# Reading a nanobody interface with a DUF4377 domain-containing protein

The target, a DUF4377 domain-containing protein from Bacteroidota: MKKMKTILKGAFPVLALAVLTQCTTTPKTTSGDQKTFIVGPQTADCTGVAPMKCLQVKENASENWTNFYSNIEGFTYEPGYEYVLQVKTEKIANPPADGSSIKYTLIKQISKTKK

The starting nanobody: QVQLVESGGGLVQAGGSLRLSCAASGFVFSAYSFGWYRQAPGKQRELVAAIDVNGNTQYADFVKGRFTISRGNAKNTVYLQMNSLSVEDTAVYYCATMRQEGFGSEPKHYWGQGTQVTVSS

The predicted pose of the binder on its target:
């Protein structure tokens, strides 16, 4: 079997070594789904278990902002910035019926843009 | 099935103390925020205290440092320590939480059945 022989895919070969970095660093998708969140530059008033400030989140630029009542573990929010985040979602099943919850964990802060 | 069960209420003299407990079951306790509410006869239910997943707390203005909310994640229990009680604190106290399946879903609130606190002069 020919493993990827010397194929010079690097038409722009400034770093022709790229192939091996990609092969040695298989991104380990964590258990559960991954999503991209867009986080708005301002919070909104909302009511969770008590009156609170909700992050404004959407999954696509074309969507409207929605209240986000949960935490994103590992994320430090600073007002005045719009963020694009890659987050892990994990369904935390515990109750026998329909008591599942979703845990959100920051995988990567893709961008942080002052607004 | 989500359940919240309050306990620790009772009759206490003004100036006294009580500790309320809210035992939670049917979900992953550490992933949720909790609140204590109260309702006196003829009044609307009002927030007393809340605690989030990180242990950050929020108190109603009337608490004035007399009450402390805490959570015991190992025991799946939320507590309300109430000190310096006065007759105005007489009410049914409720434990509450909220769950949302994912962002954009309508949140669902869950309430316990309440525990009576009666402060006598």
């Amino acid at each position: 079997m020919k493993k990827m022989k010397t194929i010079l895919k690097g038409a722009f070969p400034v770093l022709a070594l790229a192939v091996l970095t990609q092969c040695t660093t298989t991104p380990k998708t964590t258990s559960g789904d991954q999503k991209t969140f867009i986080v708005g530059p301002q919070t909104a008033d909302c009511t969770g278990v008590a009156p609170m400030k909700c992050l404004q989140v959407k999954e696509n630029a074309s969507e409207n902002w929605t209240n986000f009542y949960s935490n994103i573990e590992g994320f430090t929010y600073e007002p005045g910035y719009e963020y694009v985040l890659q987050v892990k979602t994990e369904k935390i099943a515990n109750p026998p019926a329909d008591g599942s919850s979703i845990k959100y964990t920051l995988i990567k802060q893709i961008s942080k843009t002052k607004k | 099935q989500v359940q919240l069960v309050e306990s620790g209420g009772g009759l206490v003299q003004a100036g006294g103390s009580l500790r309320l407990s809210c035992a939670a079951s049917g979900f992953v306790f550490s992933a949720y925020s909790f609140g204590w509410y109260r309702q006196a006869p003829g009044k609307q239910r009002e927030l007393v205290a809340a605690i989030d997943v990180n242990g950050n707390t929020q108190y109603a203005d009337f608490v004035k440092g007399r009450f402390t909310i805490s959570r015991g994640n190992a025991k799946n229990t939320v507590y309300l320590q109430m000190n310096s009680l006065s007759v105005e604190d007489t009410a049914v106290y409720y434990c509450a939480t909220m769950r949302q399946e994912g962002f954009g879903s309508e949140p669902k609130h869950y309430w316990g059945q309440g525990t009576q606190v009666t402060v006598s002069s």

The site is built largely from target loops. In the starting design, the binder's framework, CDR1 and CDR3 gather around target Gly48, Val49 and Ala50. CDR3 also covers target Tyr69 and reaches Phe37, Phe68 and Gly99, while binder Val28 rests on target Ile92.

All structures and outcomes here are computed, so a change in binding is a prediction and not a measurement. Numbering runs sequentially along each chain and follows no antibody scheme. Edits are always to the binder.

## CDR1 and the target's Val49 loop

The first variant combines Phe34Leu with Ala96Leu and scores level with the start, which remains the running best. Position 34 only grazes target Val49 with either side chain. The longer Leu96 packs against that valine where alanine hardly reached it, but the added hydrophobic contact brings the pair no net gain.

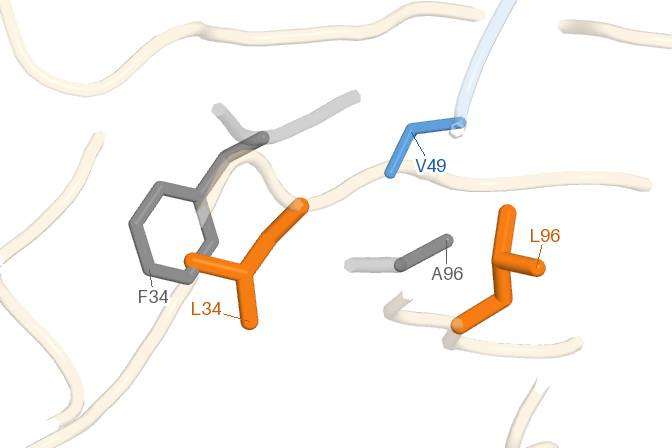
Ala96Leu and Phe34Leu beside target Val49, with old side chains in gray, new ones in orange and the target's residues in blue. Here and below, any dashes link polar atoms that lie close in one sampled model; the text goes by what most predictions agree on, which may be fewer bonds.

Ser33Gln with Phe34Met scores far above the start and becomes the running best. Binder Ser33 simply lay against target Val49. Gln33 hydrogen-bonds to the backbone of target Val49 and Ala50, and packs against both and Met52. Met34 stays marginal. The pose also shifts, bringing binder Val28 onto target Lys103 and binder Tyr32 onto target Tyr69 and Ser70. A long side chain ending in an amide plausibly suits a loop with exposed backbone, although this variant does not separate the two edits.

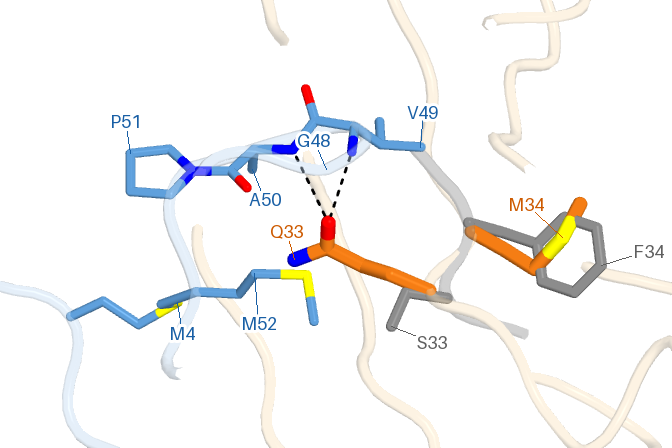
Ser33Gln and Phe34Met by target Gly48 through Met52, with the old binder laid onto the new pose.

## CDR3 and the surroundings of target Tyr69

Gly104Ser and Ser105Tyr together score below the running best. Position 104 still only brushes target Thr66, and Tyr105 finds no stable partner where serine skimmed target Tyr69. Binder Phe103 gains target Phe68, but binder Tyr37 and Met98 lose their packing on target Val49 and Met52, respectively. The larger residues may disturb CDR3 while adding little contact of their own.

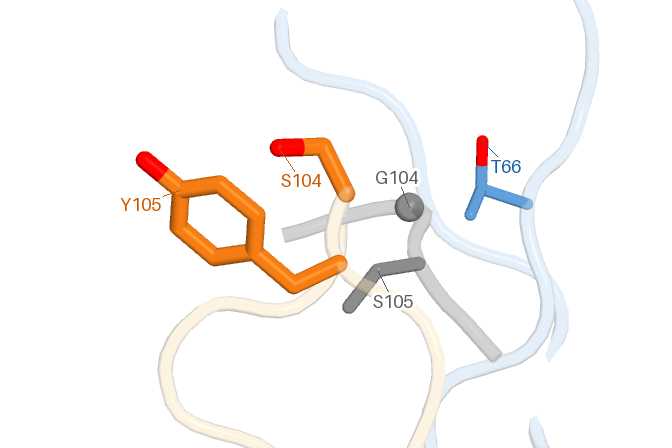
Gly104Ser and Ser105Tyr with target Thr66.

Tyr32Pro scores about the same as the running best and is not kept. The tyrosine lay against target Tyr69 and Ser70, whereas proline scarcely reaches Tyr69. Binder Val28 and Val53 also lose contacts, while binder Phe29 picks up target Ser101 and Lys103, and binder Phe103 picks up target Phe68. The gains may offset the losses.

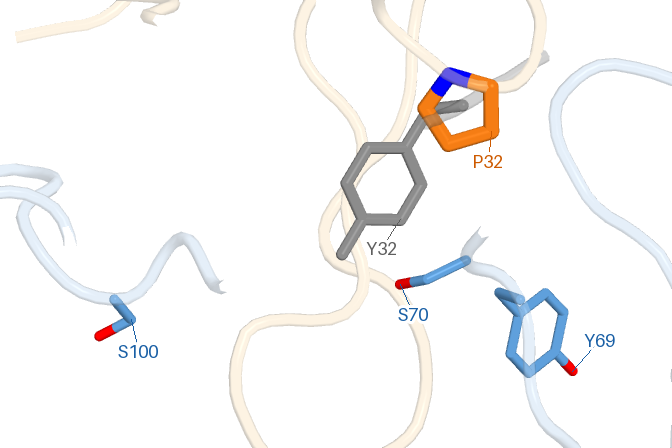
Tyr32Pro near target Tyr69, Ser70 and Ser100.

With Glu101Gly alone, the design scores far below the running best. Both residues make only glancing contact around target Asp98, so their own contacts do not explain the drop. Elsewhere, binder Tyr32, Tyr37 and Met98 lose packing on target Tyr69, Val49 and Met52, respectively. One reading is that glycine's backbone freedom loosens CDR3 and unsettles its neighbours.

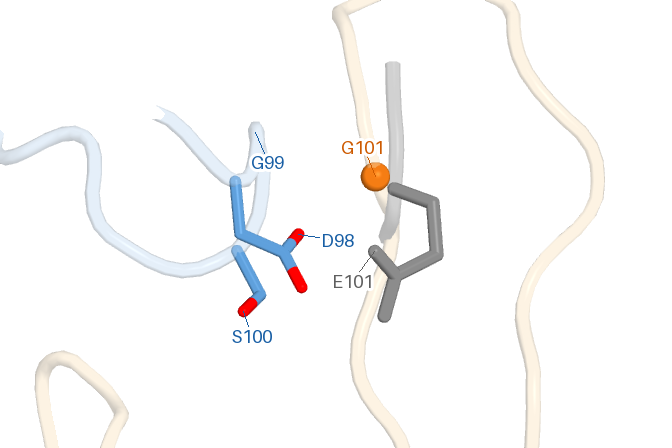
Glu101Gly opposite target Asp98, Gly99 and Ser100.

## The Val49 loop and the target's Phe37 patch

Pairing Gly35Leu with Gly104His scores far below the running best. The binder's glycines lay just within reach of target Val49 and Thr66, respectively, and the variant cannot be placed reliably on the target. Glycine fits tight spaces and unusual turns, so either replacement might distort the binder, but there are no new contacts to test that idea.

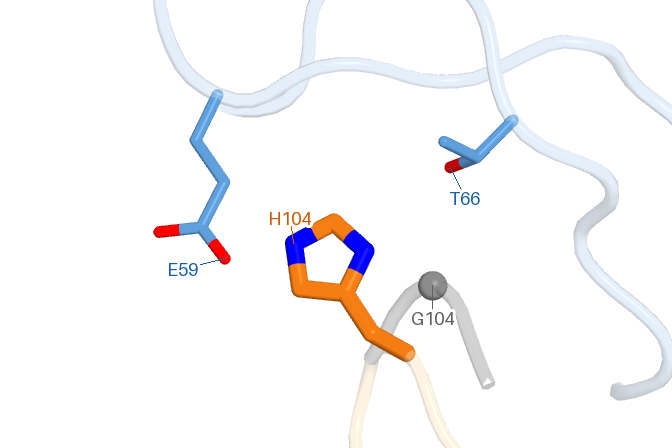
Gly104His with target Glu59 and Thr66.

Gln33Leu plus Phe103His scores far below the running best, and its binding pose is likewise uncertain. Leucine cannot make the side-chain hydrogen bonds that glutamine offers the target's Val49 loop. Histidine is more polar than the phenylalanine that lay against target Phe37, Val57, Lys58 and Glu59. Either change could be responsible.

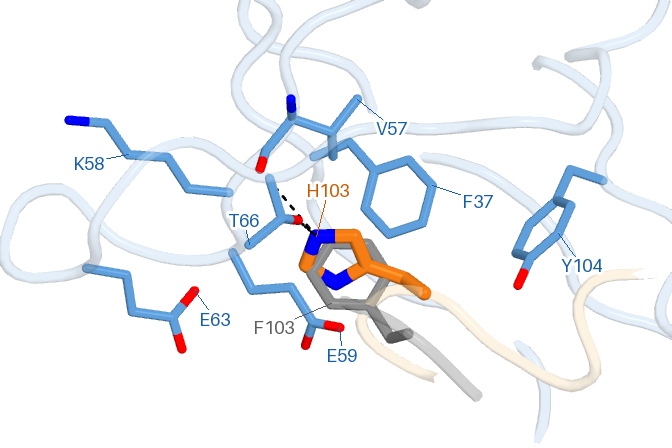
Phe103His among target Phe37, Val57, Lys58 and Glu59.

Met98Ala with Phe103Pro scores above the running best, and both edits are carried forward. Ala98 keeps target Gly48 but gives up Met52 and Tyr69. Pro103 keeps target Phe37 and trades the Val57 to Glu59 stretch for Phe68. Binder Gln33 adds a hydrogen bond to the backbone of target Pro51, while binder Val53 leaves target Asn71. Proline may stiffen CDR3 while presenting a nonpolar ring to aromatic partners, and alanine may give the Val49 loop room to settle. Whichever matters more, smaller side chains can improve predicted binding.

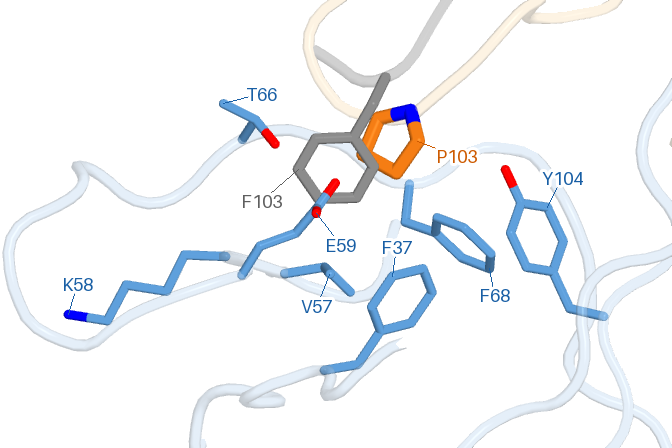
Phe103Pro with target Phe37, Phe68 and their neighbours.

## Around target Asn71 and Ser101

Ala31Val scores far below the new running best. Alanine sat lightly by target Tyr69, Ser70 and Asn71, and valine now presses on Asn71. Binder Arg99 gains a hydrogen bond to target Ser101, but binder Tyr37 loses its packing on target Val49. A branched, hydrophobic side chain may fit poorly at this polar edge and nudge the binder out of place.

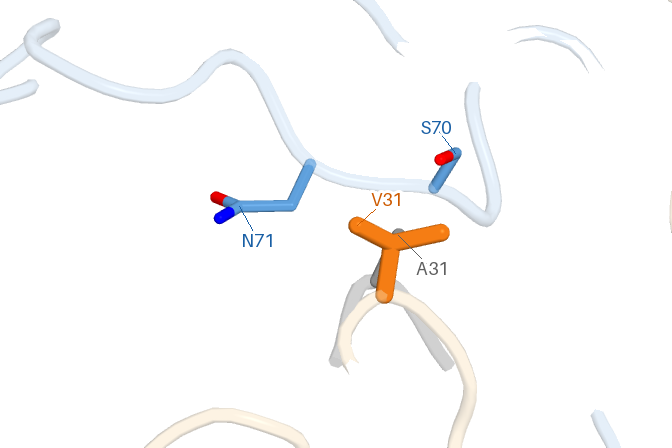
Ala31Val facing target Ser70 and Asn71.

Arg99His scores above the running best and takes its place. Arginine hydrogen-bonded to the backbone of target Ser100, whereas histidine both hydrogen-bonds to target Ser101 and packs against it. As the only edit, it earns the credit. The likely reason is that a compact polar ring fits this small serine more snugly than a long, flexible, charged chain does.

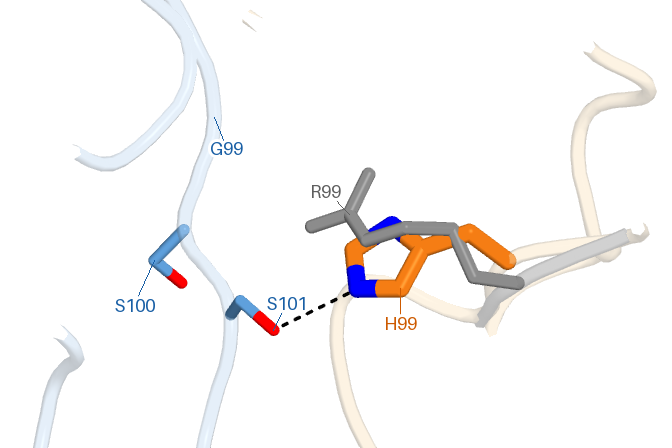
Arg99His alongside target Gly99, Ser100 and Ser101.

## The start of CDR1 and the middle of CDR3

Val28Asn combined with Gln100Tyr scores below the running best. Asn28 keeps target Ile92, Lys103 and the backbone hydrogen bond to Ser101, but no longer packs on that serine. Tyr100 spreads across target Phe68, Tyr69 and Ser70, retaining glutamine's bond to the Tyr69 backbone and losing the one to Asn67. Binder Tyr32 also comes off target Tyr69. The broader aromatic contact apparently does not repay these losses.

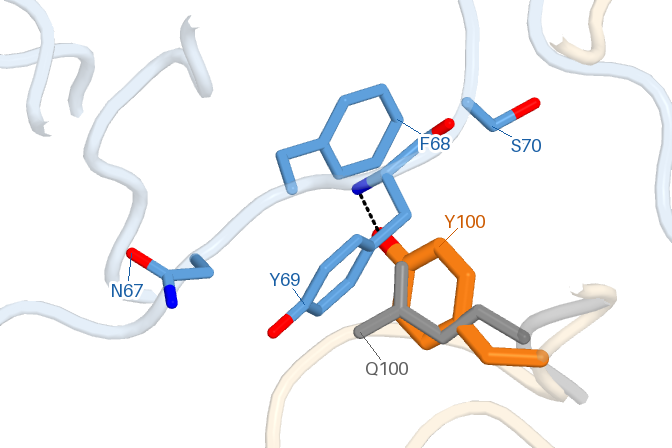
Gln100Tyr against target Asn67 through Ser70.

The variant carrying Phe27Pro and Gly102Ala scores far below the running best. Binder Phe27 only skimmed target Ser101, and Pro27 settles on target Ile92. Ala102 loses glycine's faint contact with target Tyr104. Binder Ala31 and Val53 engage target Asn71, but target Ser101 loses both its hydrogen bond with the binder's Val28 backbone and its packing with His99. Both edits restrict the backbone, which may pull the loops out of register.

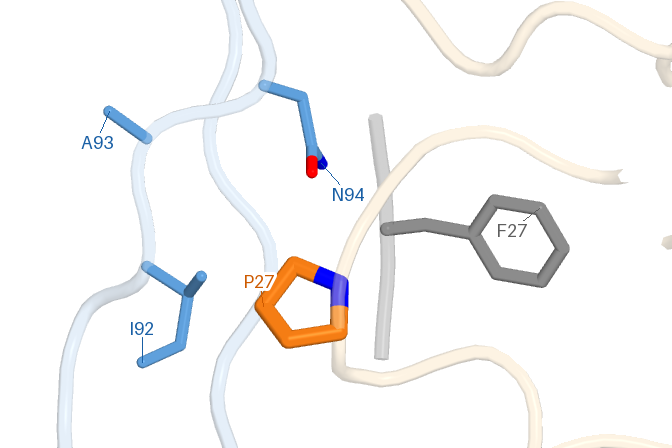
Phe27Pro near target Ile92, Ala93 and Asn94, with the old binder laid onto the new pose.

Phe27Gln with Gln100Trp scores far below the running best. Gln27 makes only passing contact with target Ile92, Ala93 and Ser101. Trp100 covers target Phe68, Tyr69, Ser70 and Tyr104, but lacks glutamine's hydrogen bonds to the target's Asn67 and Tyr69 backbone. As with tyrosine, bulk seems a poor substitute for those bonds, though removing Phe27 may also contribute.

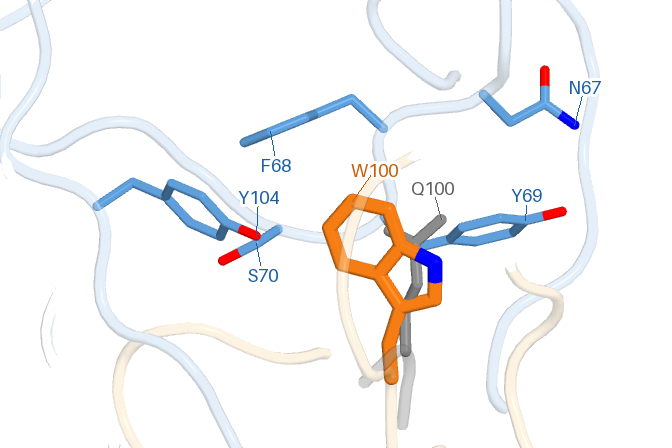
Gln100Trp with target Asn67 through Ser70 and Tyr104.

Together, Phe27Arg and Pro103Ala score far below the running best. Arg27 reaches target Ile92 and hydrogen-bonds through its backbone to target Asn94. Ala103 touches target Phe37 and Phe68, whereas the running best's proline now sits on Phe37 and Tyr104. Again target Ser101 loses its bond with binder Val28 and its packing with binder His99. Phe27 may help shape CDR1, but the loss of proline's rigidity is another possible cause.

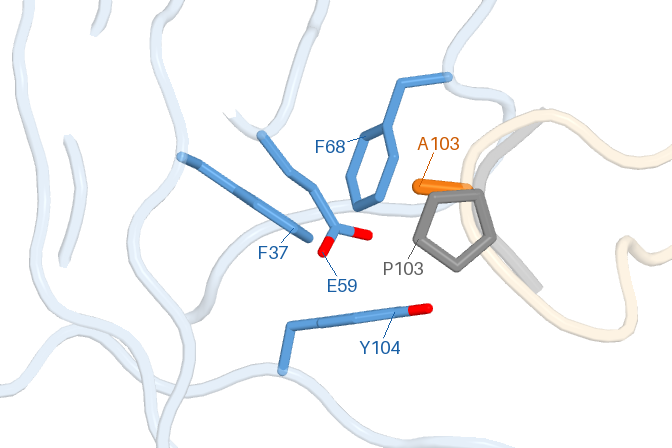
Pro103Ala among target Phe37, Glu59, Phe68 and Tyr104.

## Spanning the target's Val49 and Ser101 loops

Met34Phe with His99Phe scores far below the running best. Position 34 stays at the fringe of target Val49. Phe99 only brushes target Ser100, giving up histidine's bond and packing with Ser101. Binder Tyr32 takes up that serine, while binder Val28 loses its hold on target Ser101 and Lys103. A ring without polar atoms seems unsuited to position 99, although Phe34 could also alter the binder's core.

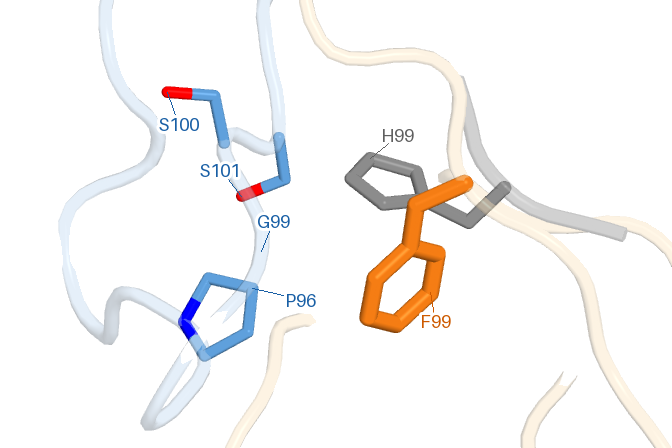
His99Phe near target Pro96, Gly99, Ser100 and Ser101.

Combining Gln33Ser and Glu101Gly scores far below the running best. Serine hardly reaches target Val49, so the hydrogen bonds to the target's Val49, Ala50 and Pro51 backbone disappear. Gly101 loses glutamate's packing on target Gly99. Binder Tyr32 and Ala98 gain contacts, but binder Val28 again leaves target Ser101 and Lys103. Glu101Gly was already very costly alone, so the share due to Gln33Ser is unknown.

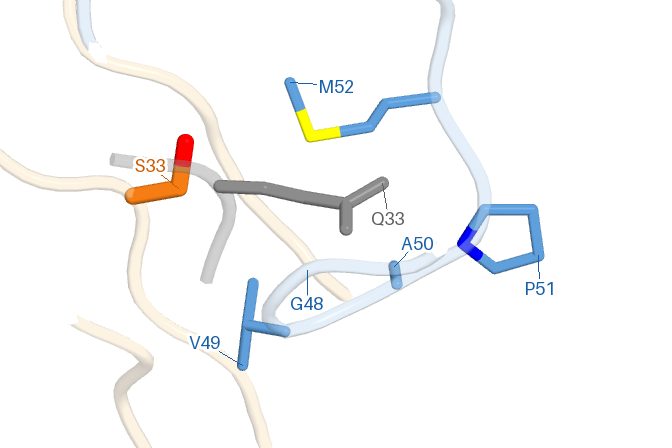
Gln33Ser beside target Gly48 through Met52.

## The whole interface

The overall best carries Ser33Gln, Phe34Met, Met98Ala, Arg99His and Phe103Pro. It scores far above the start, and its interface is predicted with confidence.

Its sequence: QVQLVESGGGLVQAGGSLRLSCAASGFVFSAYQMGWYRQAPGKQRELVAAIDVNGNTQYADFVKGRFTISRGNAKNTVYLQMNSLSVEDTAVYYCATAHQEGPGSEPKHYWGQGTQVTVSS

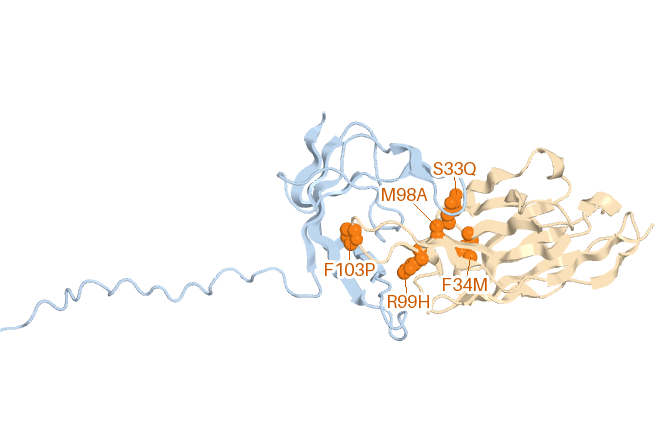
The final complex, with the target in pale blue, the binder in pale orange and side chains that differ from the start as orange spheres.

The predictions favor a binder that hydrogen-bonds to this target's exposed backbone. Binder Gln33, Tyr37, Gln58 and His109 do so along target Gly48 to Pro51, with binder Leu47 and a small Ala98 packing alongside. Binder Gln100 does the same at target Asn67 and Tyr69, where binder Pro107 and the more replaceable Tyr32 add packing. Target Ser101 is best met by a polar ring at binder position 99, together with Val28, which also rests on target Ile92 and Lys103. At target Phe37, the favored design places a compact, nonpolar Pro103.

The clearest things to avoid in the binder are glycine at 101 and valine in place of the small Ala31. Paired edits also argue, less directly, against large aromatics at 100, replacing Phe27, and enlarging the glycines at 35, 102 and 104. Added contact alone is a poor guide to predicted binding here, and residues that scarcely meet the target can still be worth keeping.